User: The target is an HPr-rel-A system PqqD family protein from Bacteroidota.

Target sequence: MTRIKKNIAISDSGFVFDPGTGDSYSLNPTGLEIVQLIKSGKDFQQVLAEMSIKYEVDPESFERYYYDFTTTLKQLRLTESDGED

Starting nanobody: EVQLLESGGGEVQPGGSLRLSCAASGFTLGNYIMSWYRQAPGKQREWVSTIDSEGTTFYAESVKGRFTISRDNAKNTLYLQMSSLRAEDTAVYYCATHVPTRYGDIEVYVPAYWGQGTLVTVKP

Modelled complex:
Amino acid sequence: MTRIKKNIAISDSGFVFDPGTGDSYSLNPTGLEIVQLIKSGKDFQQVLAEMSIKYEVDPESFERYYYDFTTTLKQLRLTESDGED
Amino acid sequence: EVQLLESGGGEVQPGGSLRLSCAASGFTLGNYIMSWYRQAPGKQREWVSTIDSEGTTFYAESVKGRFTISRDNAKNTLYLQMSSLRAEDTAVYYCATHVPTRYGDIEVYVPAYWGQGTLVTVKP
């Protein structure tokens, strides 16, 4: 399960700051929604369900996008390193 | 040409104060996320403080309450006011300008332009 670092500051505009590293980022509106859902403890199925309320979502395409997006979050050191796949 | 030139470093006694300056040329400093970093001998460069383009400031926990980042847009200059200095603050201090780099749907503001640094030595 993907978890966002606890100390990450996230603004409503999509600006993200990591005070542990000094790194900053910008998320588009879709990315901000996904990160907020992940930060609230939602897993992939819950994220898919909530995104499907707002958008026309193909589940297979969203699953690929979701894993690519969360892989990018990990590469940018925005996720906790708990070692689970 | 983008250039950053730090100054104001020197030797200081524990508990002392210094003000570092970073003069920018080739760009308007106030339009960018600007940071101070430091590197002690034999250690990795570490983040110290950031000021974003809207003036919001952030500090590493080790310097919070002792250091103040600011800028003067008329002079195109970034500052770091350091107070209550300690031996562990001894380092070369660098200013940096961040630029956006795209990683998929995420923009990362990476430090792309650096000054040459100014040495701060806090005597034991």
């Amino acid at each position: 399960m993907t978890r966002i670092k606890k100390n990450i500051a996230i603004s409503d505009s999509g600006f993200v700051f990591d005070p542990g590293t000094g790194d900053s980022y910008s998320l588009n509106p879709t990315g901000l929604e996904i990160v907020q859902l992940i930060k609230s403890g939602k897993d992939f199925q819950q994220v898919l369900a909530e995104m499907s309320i707002k958008y026309e979502v193909d589940p297979e395409s969203f699953e690929r996008y979701y894993y690519d997006f969360t892989t990018t979050l990990k590469q940018l050191r925005l996720t906790e390193s708990d070692g689970e796949d | 040409e983008v250039q950053l030139l730090e100054s104001g470093g020197g030797e200081v006694q524990p508990g002392g104060s210094l003000r570092l300056s970073c003069a920018a040329s080739g760009f308007t400093l106030g339009n960018y996320i600007m940071s101070w970093y430091r590197q002690a001998p034999g250690k990795q460069r570490e983040w110290v403080s950031t000021i974003d383009s809207e003036g919001t400031t952030f500090y590493a926990e080790s310097v919070k309450g002792r250091f103040t980042i600011s800028r003067d847009n008329a002079k195109n200059t970034l500052y770091l006011q350091m107070s209550s200095l300690r031996a562990e603050d001894t380092a070369v201090y660098y200013c940096a300008t961040h630029v956006p780099t795209r990683y998929g749907d995420i923009e990362v503001y990476v430090p792309a332009y650096w000054g040459q640094g100014t040495l701060v030595t806090v005597k034991p």

Reply: Every structure and outcome here is a computational prediction, and none has been confirmed by experiment.

User: What does Y103A do in the binder's CDR3, numbering sequentially along each chain?

Reply: Predicted binding is far weaker. Tyr103 rests against the target's helical Leu76, and with alanine the model cannot place the binder reliably. The large ring probably supplies nonpolar contact that a methyl group cannot. The starting design remains the parent sequence.

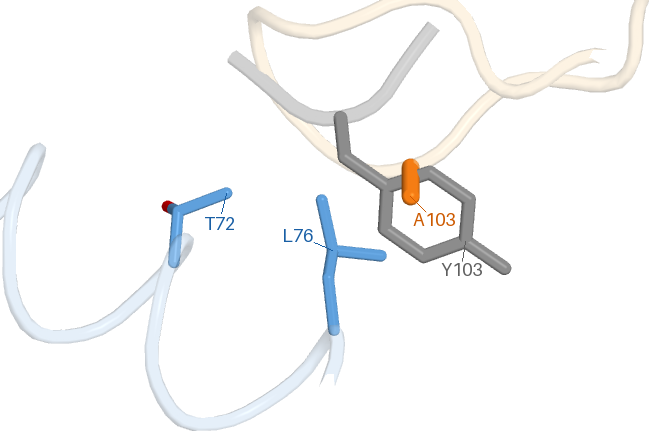
Y103A is shown with the old side chain in gray, the new one in orange, and target Thr72 and Leu76 in blue. In every panel, a dashed line is a polar contact in that particular model; only those that persist from model to model count as bonds in the text.

User: What about F58H/Y109G, in CDR2 and CDR3?

Reply: The pair is computed to be highly unfavorable. In the parent, Phe58 touches target Phe15 and Phe17, while Tyr109 lies against target Phe15, Ser24, Tyr25 and Ser26 and makes a backbone hydrogen bond with Ser24. The mutant gives no dependable complex. Lost aromatic packing or a floppier loop could be responsible, but neither mutation can be blamed alone.

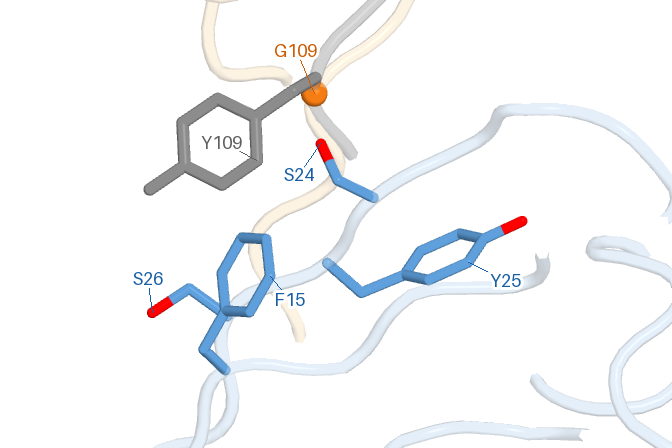
Y109G is shown with target Phe15, Ser24, Tyr25 and Ser26.

User: How does I106V in CDR3 fare?

Reply: Predicted binding is about unchanged, so the parent stays. Ile106 sits in a largely hydrophobic target patch formed by Tyr25, Leu27, Phe69, Thr72, Leu73 and Leu76. Valine, a carbon shorter, loses Phe69 and Leu73 but keeps the rest, which apparently suffices. Elsewhere, binder Asp52 reaches target Phe15, and framework Trp47 leaves target Thr21.

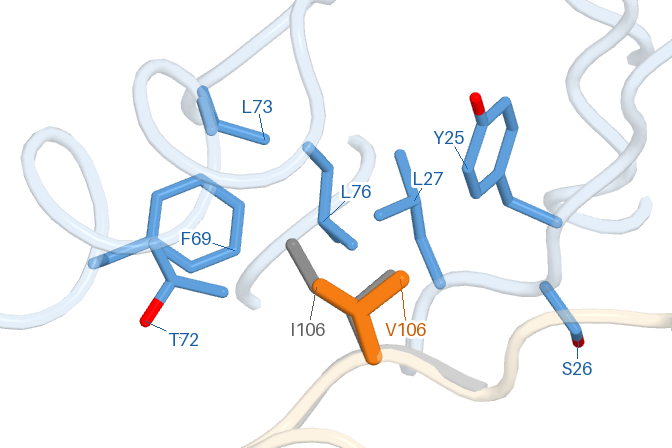
I106V appears among target Tyr25, Leu27, Phe69, Thr72, Leu73 and Leu76.

User: And E107K/Y109E, both in CDR3?

Reply: This step comes out far behind in the prediction. The parent's Glu107 and Tyr109 pair through their backbones with Ser26 and Ser24 on a target strand, whereas the mutant has no convincing bound arrangement. Replacing a packed ring with a charge may be costly, though the lysine's effect cannot be separated.

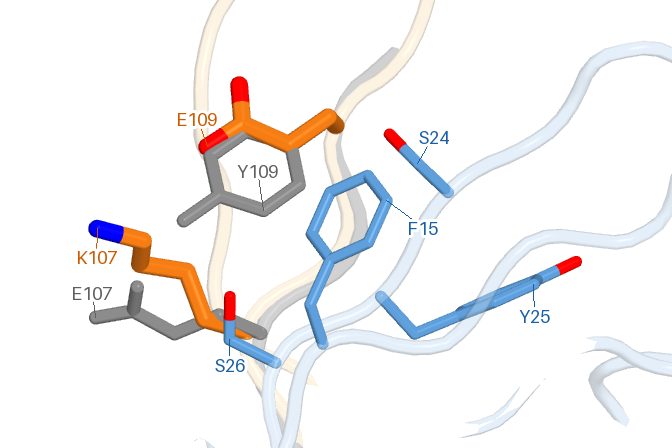
E107K/Y109E is drawn beside target Phe15, Ser24, Tyr25 and Ser26.

User: What happens with E107L/Y109I?

Reply: The design is much less likely to bind, by the model. Again no reliable complex emerges to show whether the strand pairing survives. These large setbacks share the loss of Tyr109, suggesting that hydrophobicity alone cannot replace its ring, but each includes a second mutation.

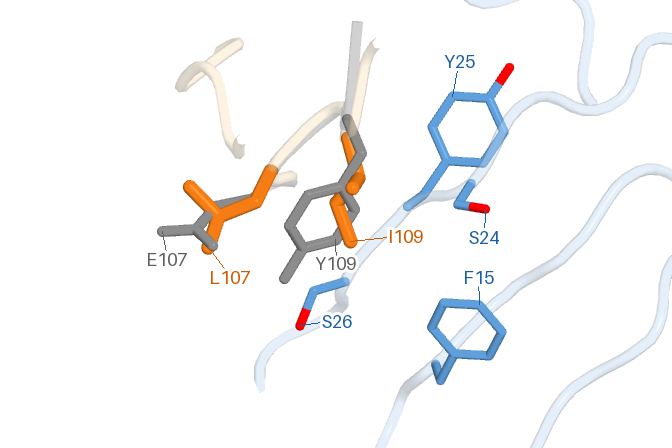
E107L/Y109I is drawn beside target Phe15, Ser24, Tyr25 and Ser26.

User: What does T50I/E107N, in CDR2 and CDR3, do?

Reply: It comes out level in the prediction and is not kept. Ile50 retains threonine's contact with target Phe17 and adds Phe15. Asn107 keeps the backbone bond to target Ser26 and adds another hydrogen bond there. Binder Tyr109 also bonds to Ser26 but loses Phe15, among other shifts, so gains and losses may cancel.

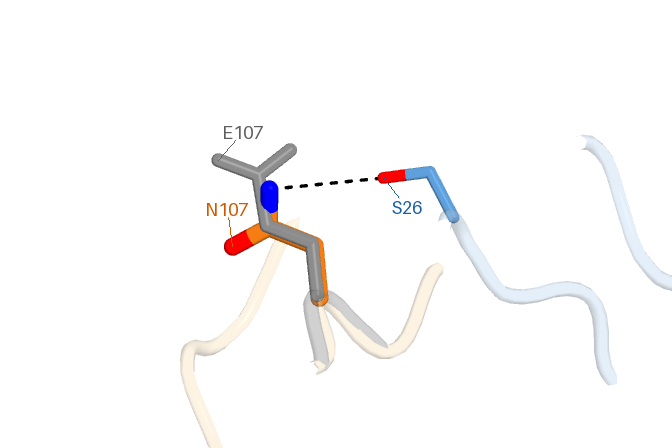
E107N is shown with target Ser26.

User: How about I33V in CDR1?

Reply: It is expected to reduce affinity, so the parent is retained. Ile33 leans on target Phe15, whereas valine only grazes target Ser24. In this parent, the shorter side chain seems unable to reach the ring.

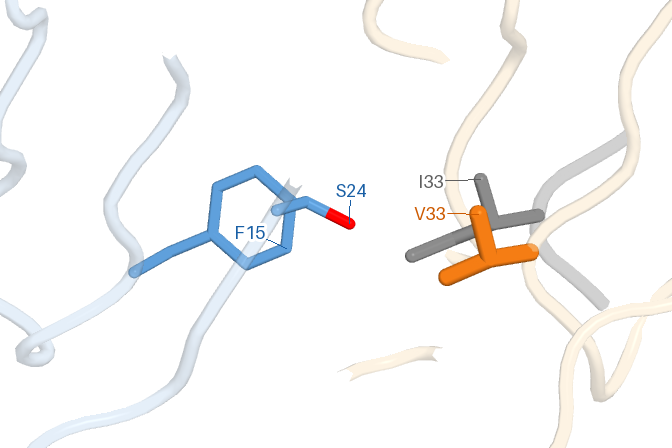
I33V appears near target Phe15 and Ser24.

User: What is the effect of D52N in CDR2?

Reply: Predicted binding is stronger, and this becomes the parent sequence. Asp52 has no consistent target contact, but Asn52 settles against target Phe15, while binder Tyr109 loses touch with that ring. A neutral amide is plausibly easier to bury beside an aromatic group than a carboxylate of similar size.

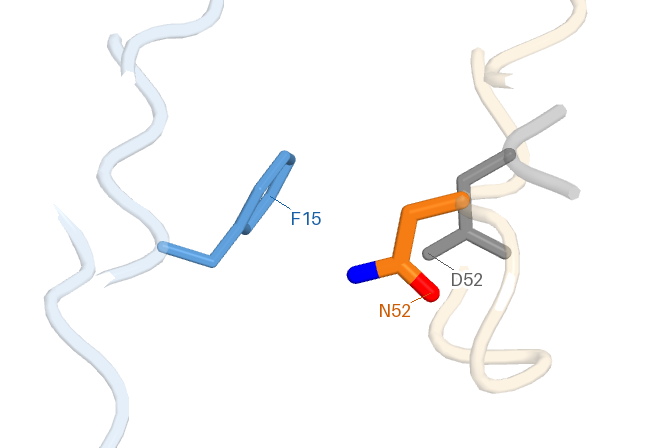
D52N is shown with target Phe15.

User: And D105K in CDR3?

Reply: That mutation is computed to be unfavorable and is dropped. Asp105 both touches and hydrogen-bonds to Tyr65 on a target helix. Lysine keeps the contact but loses the bond, probably because it cannot accept one from the tyrosine hydroxyl.

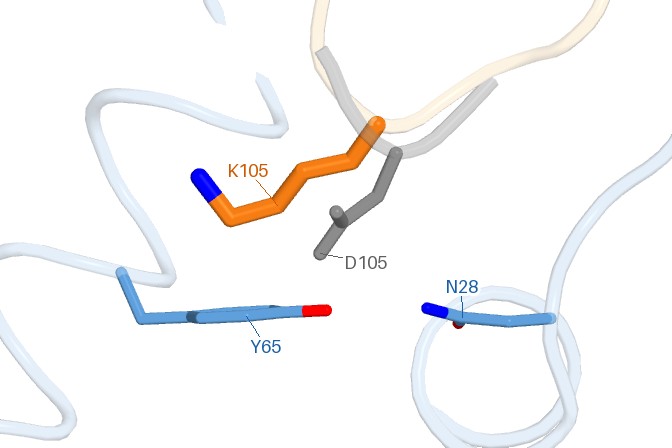
D105K is drawn with target Asn28 and Tyr65.

User: What does I33N do?

Reply: It falls behind the parent in the prediction. Asn33 gains a hydrogen bond to target Ser24 but gives up isoleucine's contact with Phe15. As in the valine step, losing nonpolar contact with that ring appears costly, and the new bond does not seem to repay it.

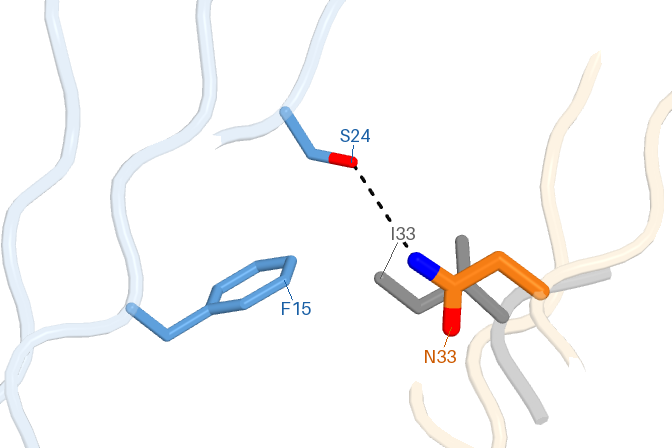
I33N appears near target Phe15 and Ser24.

User: How does I106M compare?

Reply: Expected affinity is essentially the same, and isoleucine stays. Methionine contacts the same target residues, from Tyr25 and Leu27 across to the helix bearing Leu76. This patch seems to accept hydrophobic side chains of several shapes.

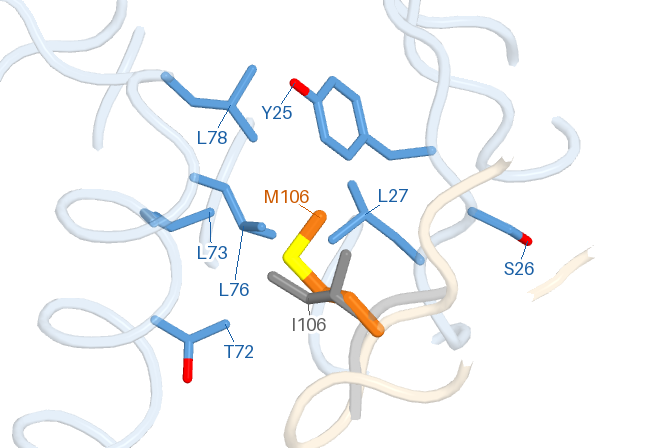
I106M is shown among target Tyr25, Leu27, Thr72, Leu73, Leu76 and Leu78.

User: What about E107I?

Reply: It comes out ahead in the prediction and joins D52N in the parent sequence. Glutamate and isoleucine make the same backbone bond to target Ser26, so the contacts do not explain the gain. A beta-branched residue may favor the extended backbone needed for strand pairing, or removing the charge may help.

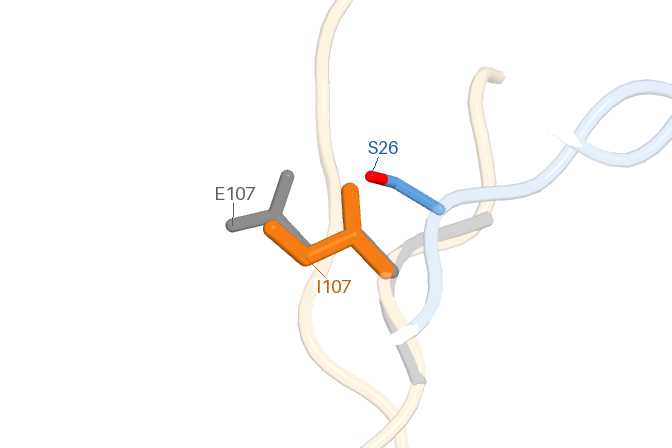
E107I is shown with target Ser26.

User: What does I106V do in this parent?

Reply: It is again computed to be neutral, so Ile106 remains. Valine lets go of target Phe69 and Leu73 while holding Tyr25, Leu27, Thr72 and Leu76, which suggests that isoleucine's extra reach adds little.

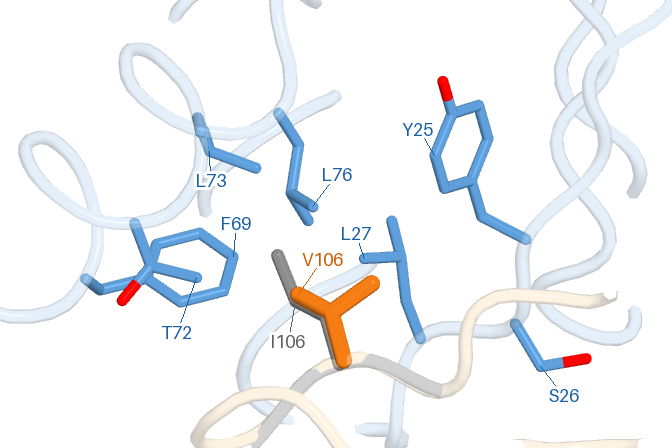
I106V is drawn with target Tyr25, Leu27, Phe69, Thr72, Leu73 and Leu76.

User: And F58W in CDR2?

Reply: By the model, the design is about as likely to bind as its parent, which keeps Phe58. Tryptophan meets target Phe15 and Phe17 just as phenylalanine does. The larger ring apparently fits without finding a new partner.

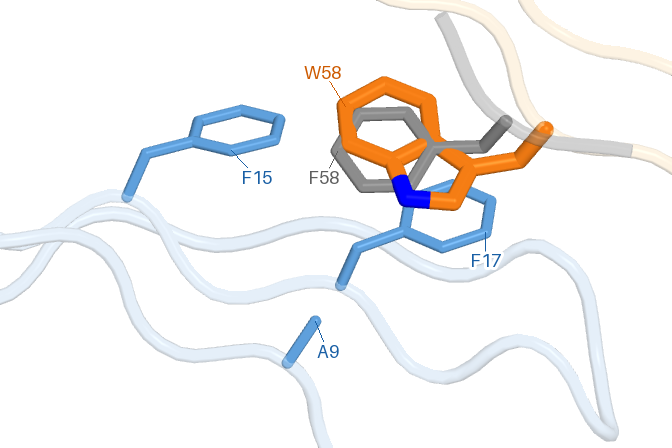
F58W appears beside target Ala9, Phe15 and Phe17.

User: What happens with N52Y?

Reply: Predicted binding is much weaker, and the parent stands. Tyr52 keeps asparagine's contact with target Phe15, adds Phe17 and hydrogen-bonds to Ser24. However, binder Ile33 and Phe58 lose Phe15, with Phe58 picking up target Ala9, and binder Thr50 loses Phe17. The bulky ring seems to gain its contacts by displacing its neighbors.

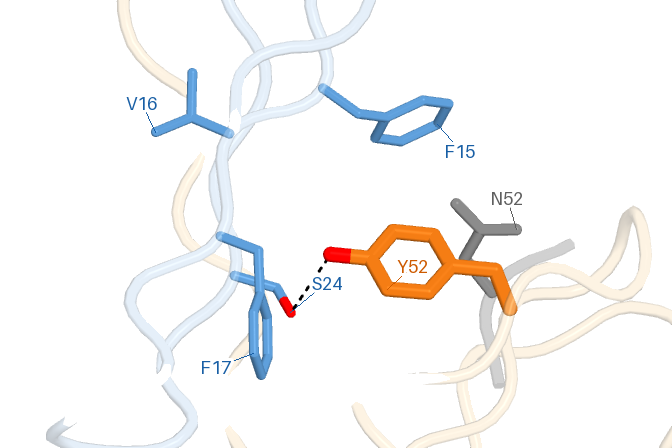
N52Y is shown with target Phe15, Val16, Phe17 and Ser24.

User: How does I33V/R102P, in CDR1 and CDR3, fare?

Reply: The pair is expected to enhance affinity, and both mutations enter the parent sequence. Val33 keeps isoleucine's contact with target Phe15 here, while neither arginine nor proline at binder position 102 consistently touches the target. Proline might stiffen CDR3 in a useful shape. Still, the earlier unfavorable I33V step has a different parent, so neither mutation can take the credit alone.

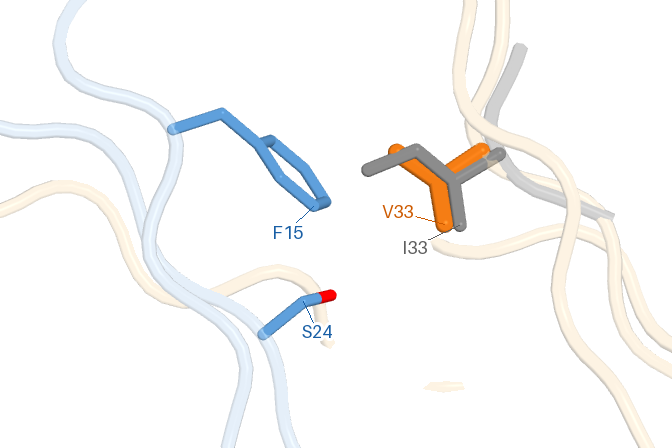
I33V is drawn with target Phe15 and Ser24.

User: What about N52I?

Reply: It is computed to be unfavorable, so Asn52 stays. Isoleucine still touches target Phe15, but binder Val33 loses that ring and binder Glu54 loses its hydrogen bond to target Ser13. Like tyrosine, the branched side chain may disturb the residues around it.

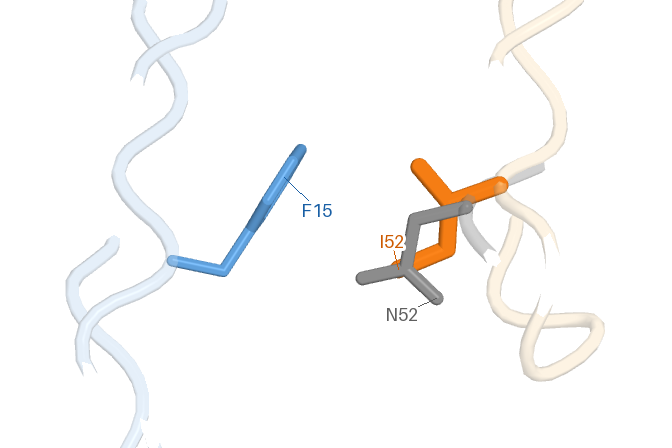
N52I is shown with target Phe15.

User: Which design is best overall?

Reply: The one carrying I33V/D52N/R102P/E107I, whose predicted binding is far stronger than the starting nanobody's and whose interface is modelled with confidence.

Final sequence: EVQLLESGGGEVQPGGSLRLSCAASGFTLGNYVMSWYRQAPGKQREWVSTINSEGTTFYAESVKGRFTISRDNAKNTLYLQMSSLRAEDTAVYYCATHVPTPYGDIIVYVPAYWGQGTLVTVKP

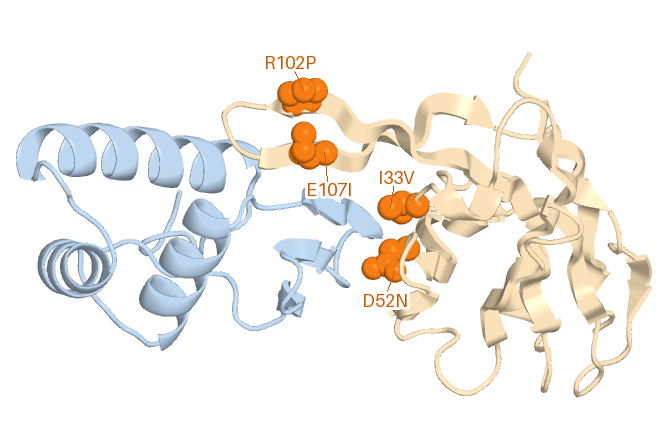
The whole final complex shows the target in pale blue and the binder in pale orange, with side chains that differ from the start as orange spheres.

User: What does this target want from a binder?

Reply: The predictions favor nonpolar cover for target Phe15 and Phe17, supplied by binder Val33, Trp47, Thr50 and an aromatic residue at 58. Beside them, position 52 does best with compact, neutral asparagine, and Glu54 bonds to target Ser13.

They also favor a CDR3 that pairs its backbone with target Ser24 and Ser26, with isoleucine preferred over glutamate at 107, nonpolar Val108 against target Tyr25 and Leu76, and probably a ring at 109. Position 106 suits isoleucine, valine or methionine in the hydrophobic patch. On the target's helical surface, binder Asp105 bonds to Tyr65, while binder Tyr103 lies along Thr72, Gln75 and Leu76 and bonds to Gln75.

The predictions argue against truncating Tyr103, placing lysine at 105 or asparagine at 33, crowding position 52 and, less certainly, replacing Tyr109. Extra contacts at one position appear to be worth little when they cost the neighboring residues theirs.